# A minibinder on the sheet of an actinomycete DUF6572 protein

The starting design, a 92-residue minibinder, sat with its first strand paired along a strand of the target, a DUF6572 domain-containing protein from Actinomycetes, and its second helix lying across the neighboring sheet. All structures and binding outcomes here were computed, and none was measured.

Target: MRFRRRETGQDFDPSKVDLVAESADGVVELVIVRDAPWTGAESELATFQQKVQTYVSFALDGQMGQQFPDAGGKPWAIVVASTEAAGEPDERTRFVLDALMERLPAHGGQLRVRTVSG

Starting binder: GFTIRLILPRDASGYAEDTIRRVARLSEENGYDFTPRQEIVDGQLIIIFKFRPRERPEGEEEERRAREAEERFKGEIIKLHYQVRKEIARDQ

Computed backbone of the complex, before any changes:
């Protein structure tokens, strides 16, 4: 049973890609913003992993190259862009992030975590 | 420089000009020129920005500083997009 409302964190529609950046070095960055503390709650992590799966599918099923012709076939990364409000991940979130960092290279991608400040 | 694609819901076209205006202010503050373009793809509004720095770094140290500044500027654009998405969600 899915919750209608999230208790913490703000994930827009987890079935959609929010932002795509491309650096001069040719890596396509698929960005997920985290602007709330990581709690490690099961529903929060499930929503995050759904978002990651959406991004992986976008990169692998031709959508990336179809929507952004210059991006097709390029190396890609999912970038978790953490604001100050996100802070350090809790232990359960860290485990998920580490697992993704280990698994994504087999699909031609990477998981990166960065801070965003302003 | 870099290219960034800000993805918004299709029915958010009324936010495009304000988003571009806000990006223009950040771009000016950070020393970038940009070319904006809008497309509708698969029911989503995409605003595409190609950013180019106005000043070219000379030397290895200046190149390092420029890369760091560019990453900070990219981060500001990412936060701005998130802010716009929150505004759209609130209004819907």
């Amino acid at each position: 049973m899915r919750f209608r409302r999230r208790e913490t964190g703000q994930d827009f529609d987890p079935s959609k890609v929010d932002l795509v950046a491309e650096s001069a070095d040719g890596v396509v960055e698929l960005v997920i913003v985290r602007d709330a503390p990581w709690t490690g709650a099961e529903s929060e992590l499930a929503t995050f992993q759904q978002k990651v799966q959406t991004y992986v599918s976008f990169a692998l099923d031709g959508q990336m190259g179809q929507q952004f012709p210059d991006a097709g076939g390029k190396p890609w990364a999912i970038v978790v862009a953490s604001t100050e409000a996100a802070g350090e991940p809790d232990e359960r979130t860290r485990f998920v992030l580490d697992a993704l960092m280990e698994r994504l290279p087999a699909h031609g991608g990477q998981l990166r975590v960065r801070t965003v400040s302003g | 420089g870099f290219t960034i694609r800000l993805i918004l819901p299709r029915d958010a076209s009324g936010y495009a000009e304000d988003t571009i205006r806000r990006v223009a202010r950040l771009s000016e503050e950070n020393g970038y020129d940009f070319t904006p373009r809008q497309e509708i793809v698969d029911g989503q509004l995409i605003i595409i920005f190609k950013f180019r720095p106005r000043e070219r770094p000379e030397g290895e140290e200046e190149e390092r500083r420029a890369r760091e500044a560019e990453e900070r500027f990219k981060g500001e654009i990412i936060k701005l997009h998130y802010q716009v998405r929150k505004e759209i969600a609130r209004d819907q």

Binder Thr3, Arg5 and Ile7 made backbone hydrogen bonds to target Glu22, Val20 and Asp18. Binder Ile4, Leu6 and Ile78 gathered around target Leu19. Along the helix, binder Glu71, Lys74, Arg85 and Lys86 formed salt bridges with target Arg114, Glu29, Asp18 and Asp35, respectively.

Each trial was built on the best design so far and compared with it. Substitutions always refer to the binder.

## The paired strand and the helix beside it

In trial 1, with p.Arg5Tyr/p.Glu71Arg, recognition of the target was predicted to deteriorate. Binder Tyr5 kept the strand pairing and added packing on target Val20, but binder Arg71 lost the hydrogen bond and salt bridge to target Arg114. Replacing an acid with a positive charge near that arginine was the plausible cost.

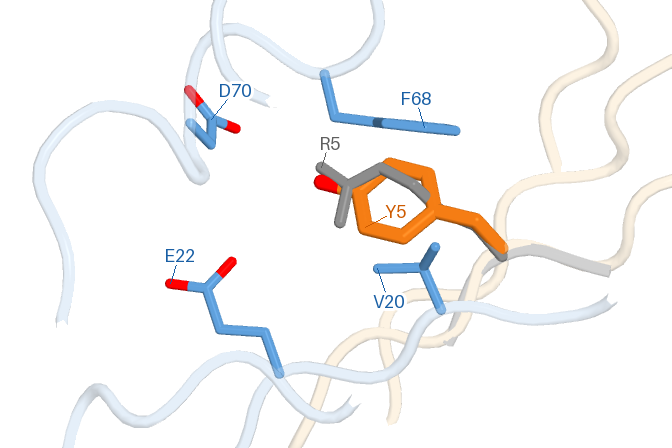
Close-up of p.Arg5Tyr near target Val20, Glu22 and Phe68, with the old side chain gray, the new one orange and target residues blue. Dashes in these pictures mark polar contacts in a single prediction; the text follows the consensus of the predictions, so the two can differ.

Trial 2, p.Leu6Phe/p.Lys79Tyr/p.His81Asn, was a likely improvement in the model. Binder Phe6 stayed on target Leu19, while binder Tyr79 lay on target Thr83 and Gly118, where the lysine had touched Val116. Binder Asn81 kept target Leu19 but gave up the histidine's contacts with Asp18. The broader aromatic surfaces may have helped, though no substitution was tested alone. All three were carried forward.

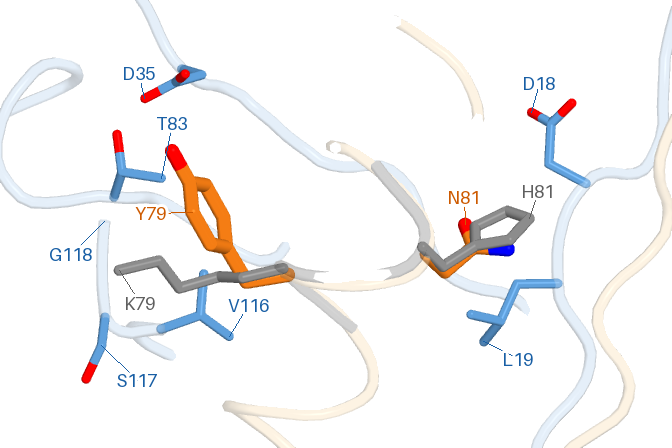
Close-up of p.Lys79Tyr/p.His81Asn with target Asp18, Leu19, Thr83, Val116 and Gly118.

In trial 3, p.Arg5Tyr/p.Tyr79Arg/p.Tyr82His was computed to be binding-neutral. Binder Arg79 added a salt bridge to target Glu84, and binder His82 a hydrogen bond to target Asp35. Binder Ile7, however, lost its backbone bond to target Asp18, perhaps offsetting them.

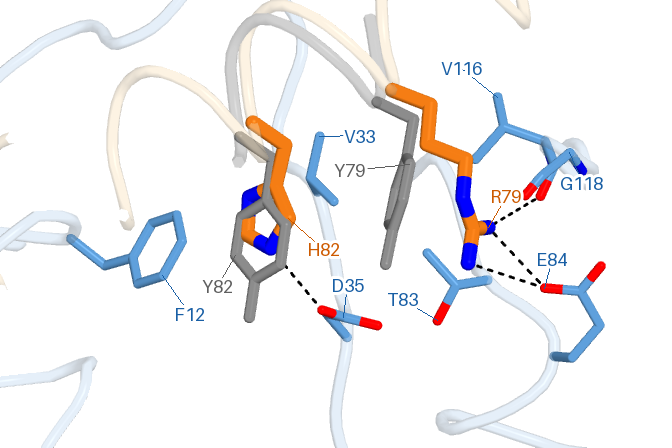
Close-up of p.Tyr79Arg/p.Tyr82His with target Phe12, Asp35, Thr83 and Glu84.

With p.Ile4Arg/p.Arg5Lys in trial 4, recognition was expected to deteriorate sharply. Binder Lys5 preserved the old contacts, but binder Arg4 held only target Ala21 and let go of Leu19. The salt bridge from binder Lys74 to target Glu29 also disappeared. A charge in this hydrophobic cluster was probably poorly accommodated.

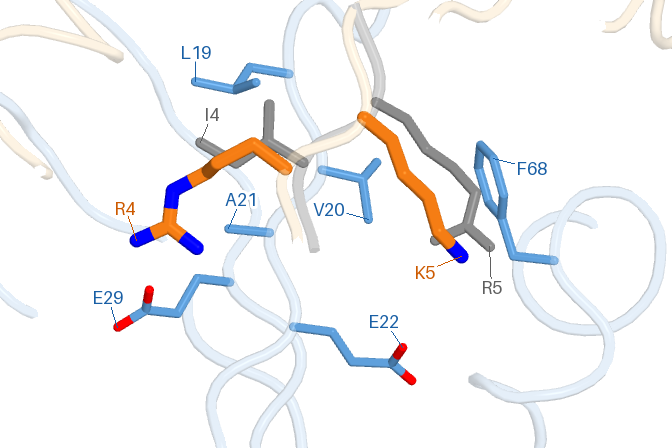
Close-up of p.Ile4Arg/p.Arg5Lys with target Leu19, Val20, Ala21 and Glu29.

Trial 5, p.Thr3Ile/p.Ile78Val, was predicted to be a wash. Binder position 3 bonded to target Glu22 through its backbone, which isoleucine could do equally well. The shorter binder Val78 touched target Leu19 in place of Val31 and Val116, trading one nonpolar contact patch for another.

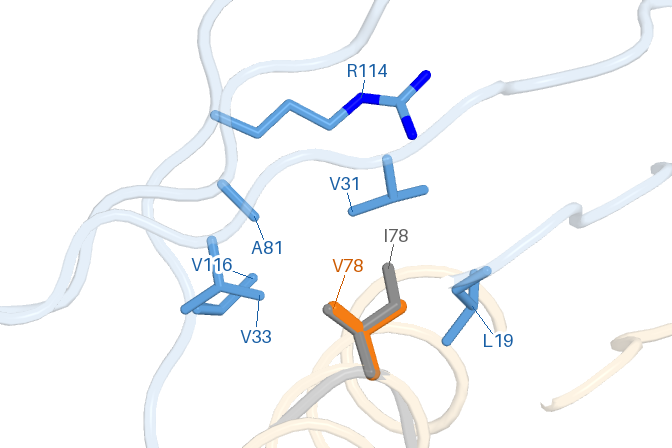
Close-up of p.Ile78Val with target Leu19, Val31 and Val116.

## The helix face toward target Asp18 and Asp35

In trial 6, p.Gly75Ile/p.Arg85His was a large computed loss for binding. Binder Ile75 pressed on target Val116, which the glycine had only grazed, and binder His85 lost the salt bridge to target Asp18. Binder Glu71 also lost its backbone bond to target Arg114. Bulk at position 75 may have crowded the helix, but the two effects were not separated.

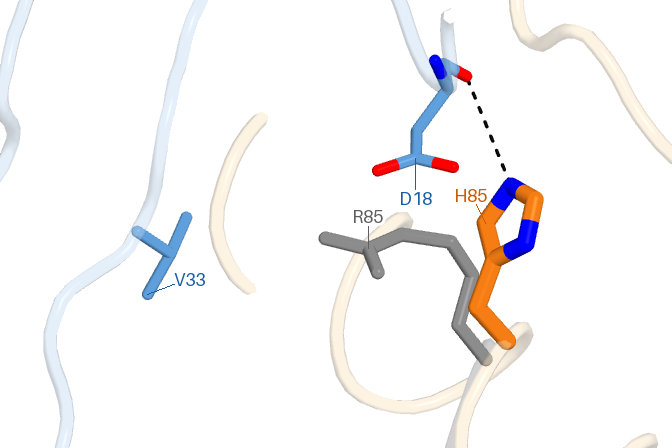
Close-up of p.Arg85His with target Asp18 and Val33.

With p.Tyr79Trp/p.Tyr82Trp/p.Arg85Phe in trial 7, modelled recognition deteriorated. Both tryptophans touched more of the target, and binder Phe85 left target Asp18 for Phe12. Yet binder Ile4, Phe6 and Asn81 all came off target Leu19, suggesting that the large rings gained peripheral contact at the center's expense.

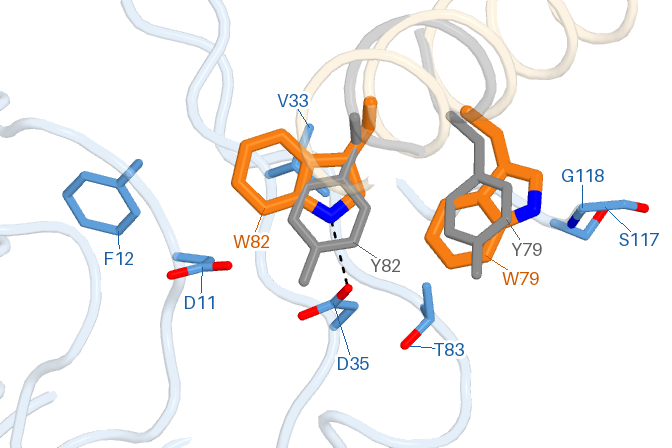
Close-up of p.Tyr79Trp/p.Tyr82Trp with target Phe12, Val33, Asp35 and Ser117.

Trial 8, p.Tyr82Leu/p.Lys86Phe, was likely a wash, going by the prediction. Binder Leu82 covered target Val33 and Asp35 as the tyrosine had, so a ring seemed unnecessary. Binder Lys86 had by then been only brushing target Asp35, and the phenylalanine found no stable partner.

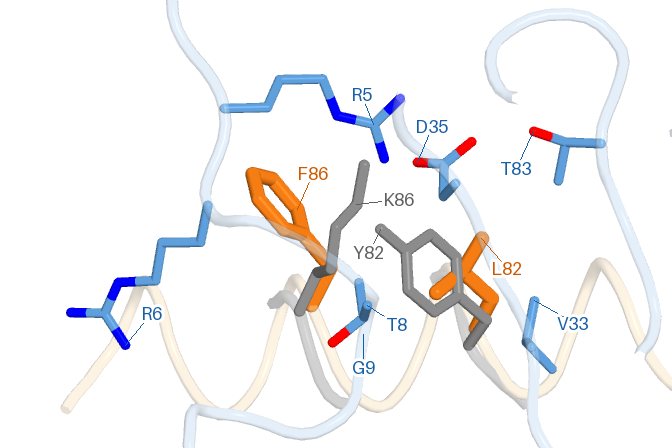
Close-up of p.Tyr82Leu/p.Lys86Phe with target Val33, Asp35 and Thr83.

In trial 9, p.Tyr82Phe/p.Arg85Gln was modelled as binding-neutral. Binder Phe82 kept the same packing without the hydroxyl. Binder Gln85 exchanged the salt bridge for a hydrogen bond to the backbone of target Asp18, which binder Asn81 also reached. Neutral amides apparently could stand in for the charge pair.

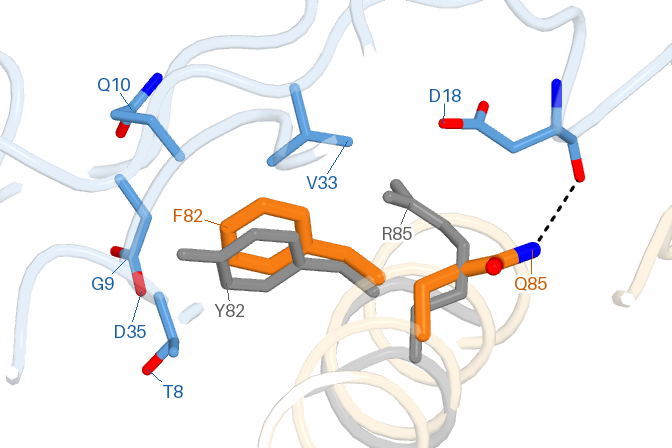
Close-up of p.Tyr82Phe/p.Arg85Gln with target Asp18, Val33 and Asp35.

## The strand pairing and the central patch

With p.Gly1Asp/p.Ile4Gln/p.Arg5Met in trial 10, recognition was predicted to deteriorate severely. The binder could no longer be placed with confidence, so there were no new contacts to read. Binder Gly1 had bonded to the backbone of target Ala24, and binder Ile4 had packed on target Leu19 and Ala21. As in trial 4, a polar residue at position 4 was a suspect, though an unproven one.

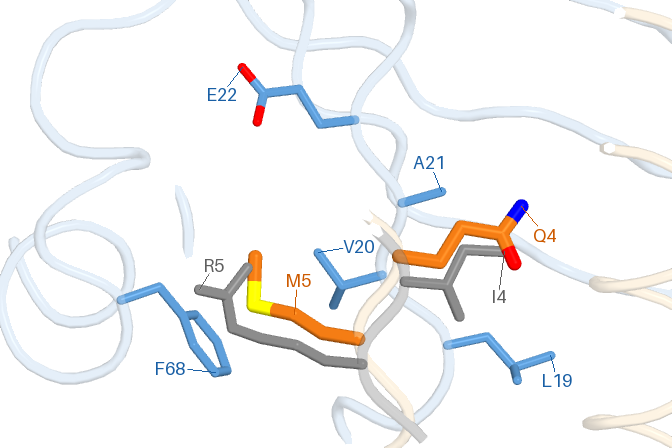
Close-up of p.Ile4Gln/p.Arg5Met with target Leu19, Val20, Ala21 and Phe68.

Trial 11, p.Arg72Glu/p.Ile78Thr, came out as a predicted wash. Binder Arg72 had scarcely reached target Arg114, and the glutamate made no lasting contact. Binder Thr78 only skimmed the hydrophobic patch where isoleucine had packed on target Val31 and Val116. The contacts did not explain why this cost so little.

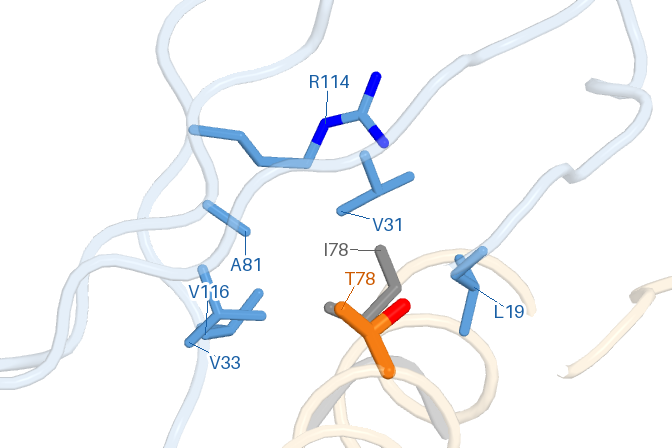
Close-up of p.Ile78Thr with target Leu19, Val31, Val33 and Ala81.

## The helix and strand against the target's rim

In trial 12, p.Tyr82Glu/p.Arg85Ile was computed to be binding-neutral. Binder Glu82 sat near the like charges of target Asp11 and Asp35, while binder Ile85 touched target Asp18 without a salt bridge. Binder Lys86 regained its bridge to target Asp35, possibly compensating.

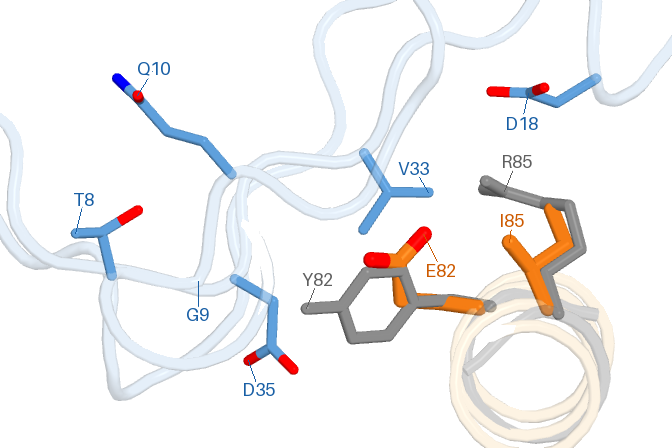
Close-up of p.Tyr82Glu/p.Arg85Ile with target Asp18, Val33 and Asp35.

With p.Arg5Tyr/p.Glu71Asp/p.Arg72Gln in trial 13, recognition was expected to continue unaltered. Binder Asp71 kept both bonds to target Arg114 and no longer lay near target Glu29, while binder Gln72 had no steady partner. Binder Tyr5 packed as in trial 1, which pointed further toward Arg71 as that trial's liability.

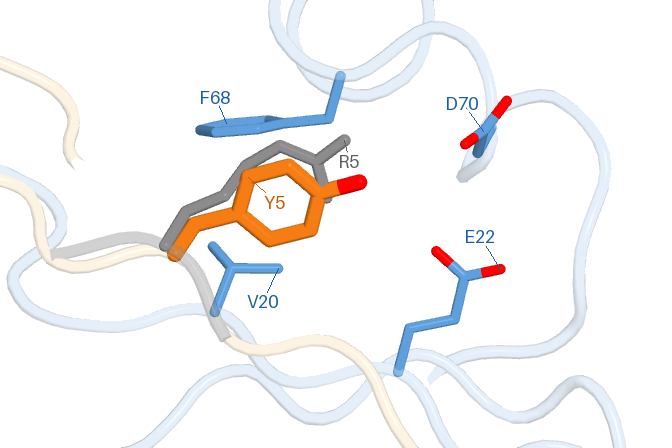
Close-up of p.Arg5Tyr with target Val20, Glu22, Phe68 and Asp70.

Trial 14, p.Tyr79Phe/p.Arg85Gln, was likely a wash in the model. Binder Phe79 still rested on target Thr83 and Gly118, suggesting that the hydroxyl contributed little. Binder Gln85 again bonded to the backbone of target Asp18.

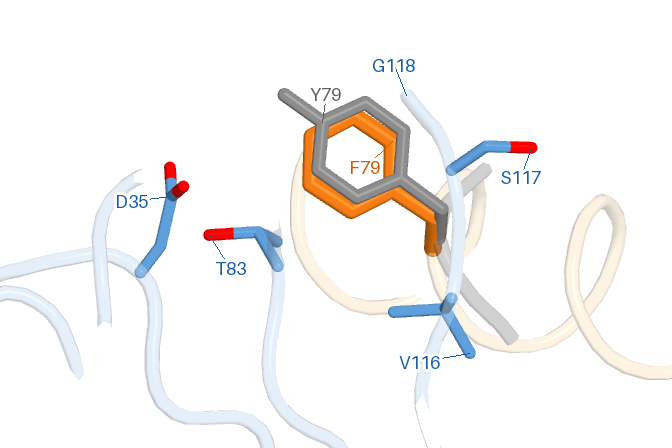
Close-up of p.Tyr79Phe with target Thr83, Val116 and Gly118.

In trial 15, p.Arg5Met/p.Ile78Val was a predicted loss for binding. Binder Met5 added packing on target Val20 and Gln67, while binder Val78 again swapped target Val31 and Val116 for Leu19. Since that valine was tolerated in trial 5, the methionine or the combination may have been responsible, but the contacts gave no clear reason.

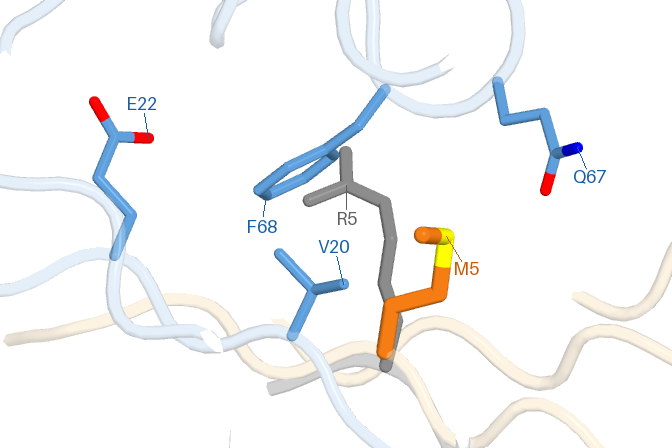
Close-up of p.Arg5Met with target Val20, Gln67 and Phe68.

With p.Ile78Leu/p.Arg85Tyr in trial 16, computed recognition deteriorated. Binder Leu78 packed on target Leu19 and Val31, and binder Tyr85 left target Asp18 for Asp11, Phe12 and Asp13. Binder Ile4 and Phe6 lost target Leu19, echoing trial 7, which also placed a ring at position 85.

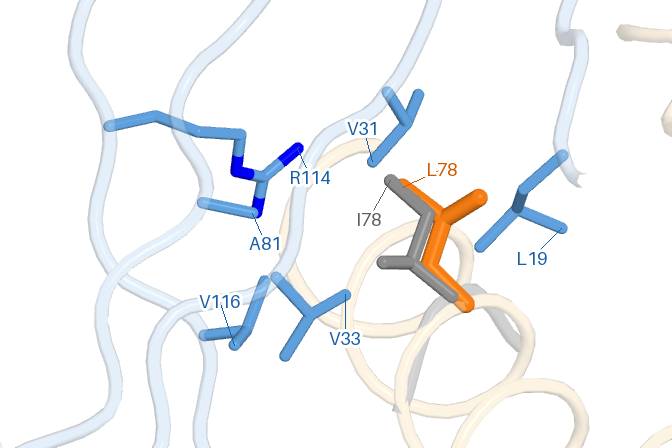
Close-up of p.Ile78Leu with target Leu19, Val31 and Val116.

Trial 17, p.Glu71Ser/p.Tyr82Asn, was a likely improvement by prediction. Binder Ser71 gave up the salt bridge to target Arg114 but kept the backbone bond, and it put no negative charge beside target Glu29. Binder Asn82 kept its packing and added a hydrogen bond to target Asp35, which binder Lys86 bridged again. Histidine and tryptophan had made that bond without a net gain, so it could not be credited alone. Both substitutions were kept.

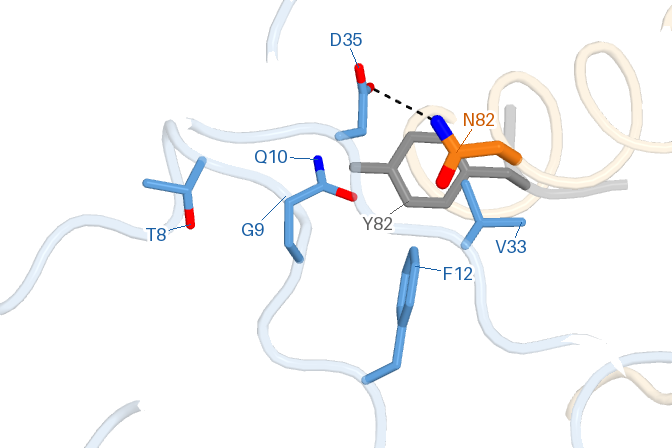
Close-up of p.Tyr82Asn with target Phe12, Val33 and Asp35.

## What the target wants from a binder

The best design overall carried p.Leu6Phe/p.Glu71Ser/p.Lys79Tyr/p.His81Asn/p.Tyr82Asn. It was predicted to bind better than the starting design, with a confidently modelled interface.

Final binder: GFTIRFILPRDASGYAEDTIRRVARLSEENGYDFTPRQEIVDGQLIIIFKFRPRERPEGEEEERRAREAESRFKGEIIYLNNQVRKEIARDQ

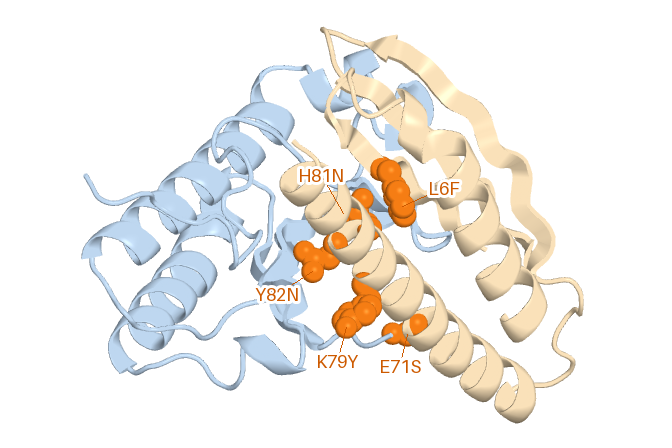
The whole final complex, with the target pale blue, the binder pale orange and side chains that differ from the start as orange spheres.

The predictions favored an intact backbone pairing from binder positions 1, 3, 5 and 7, with hydrophobic side chains at 4, 6 and 78 around target Leu19. Ile4 looked especially worth keeping, whereas position 78 tolerated smaller residues in some combinations.

Along the binder helix, the favored design had a small polar residue at 71 by target Arg114, Lys74 opposite target Glu29, and an aromatic at 79 over target Thr83 and Gly118. It placed asparagines at 81 and 82, though 82 accepted many side chains. Arg85 and Lys86 suited target Asp18 and Asp35, but neither charge appeared essential.

The choices to avoid, each seen only alongside other substitutions, were polar residues at binder position 4, methionine at 5, arginine at 71, bulk at 75 and rings at 85. Extra contacts at the rim did not raise predicted binding when the strand lost its hold on target Leu19.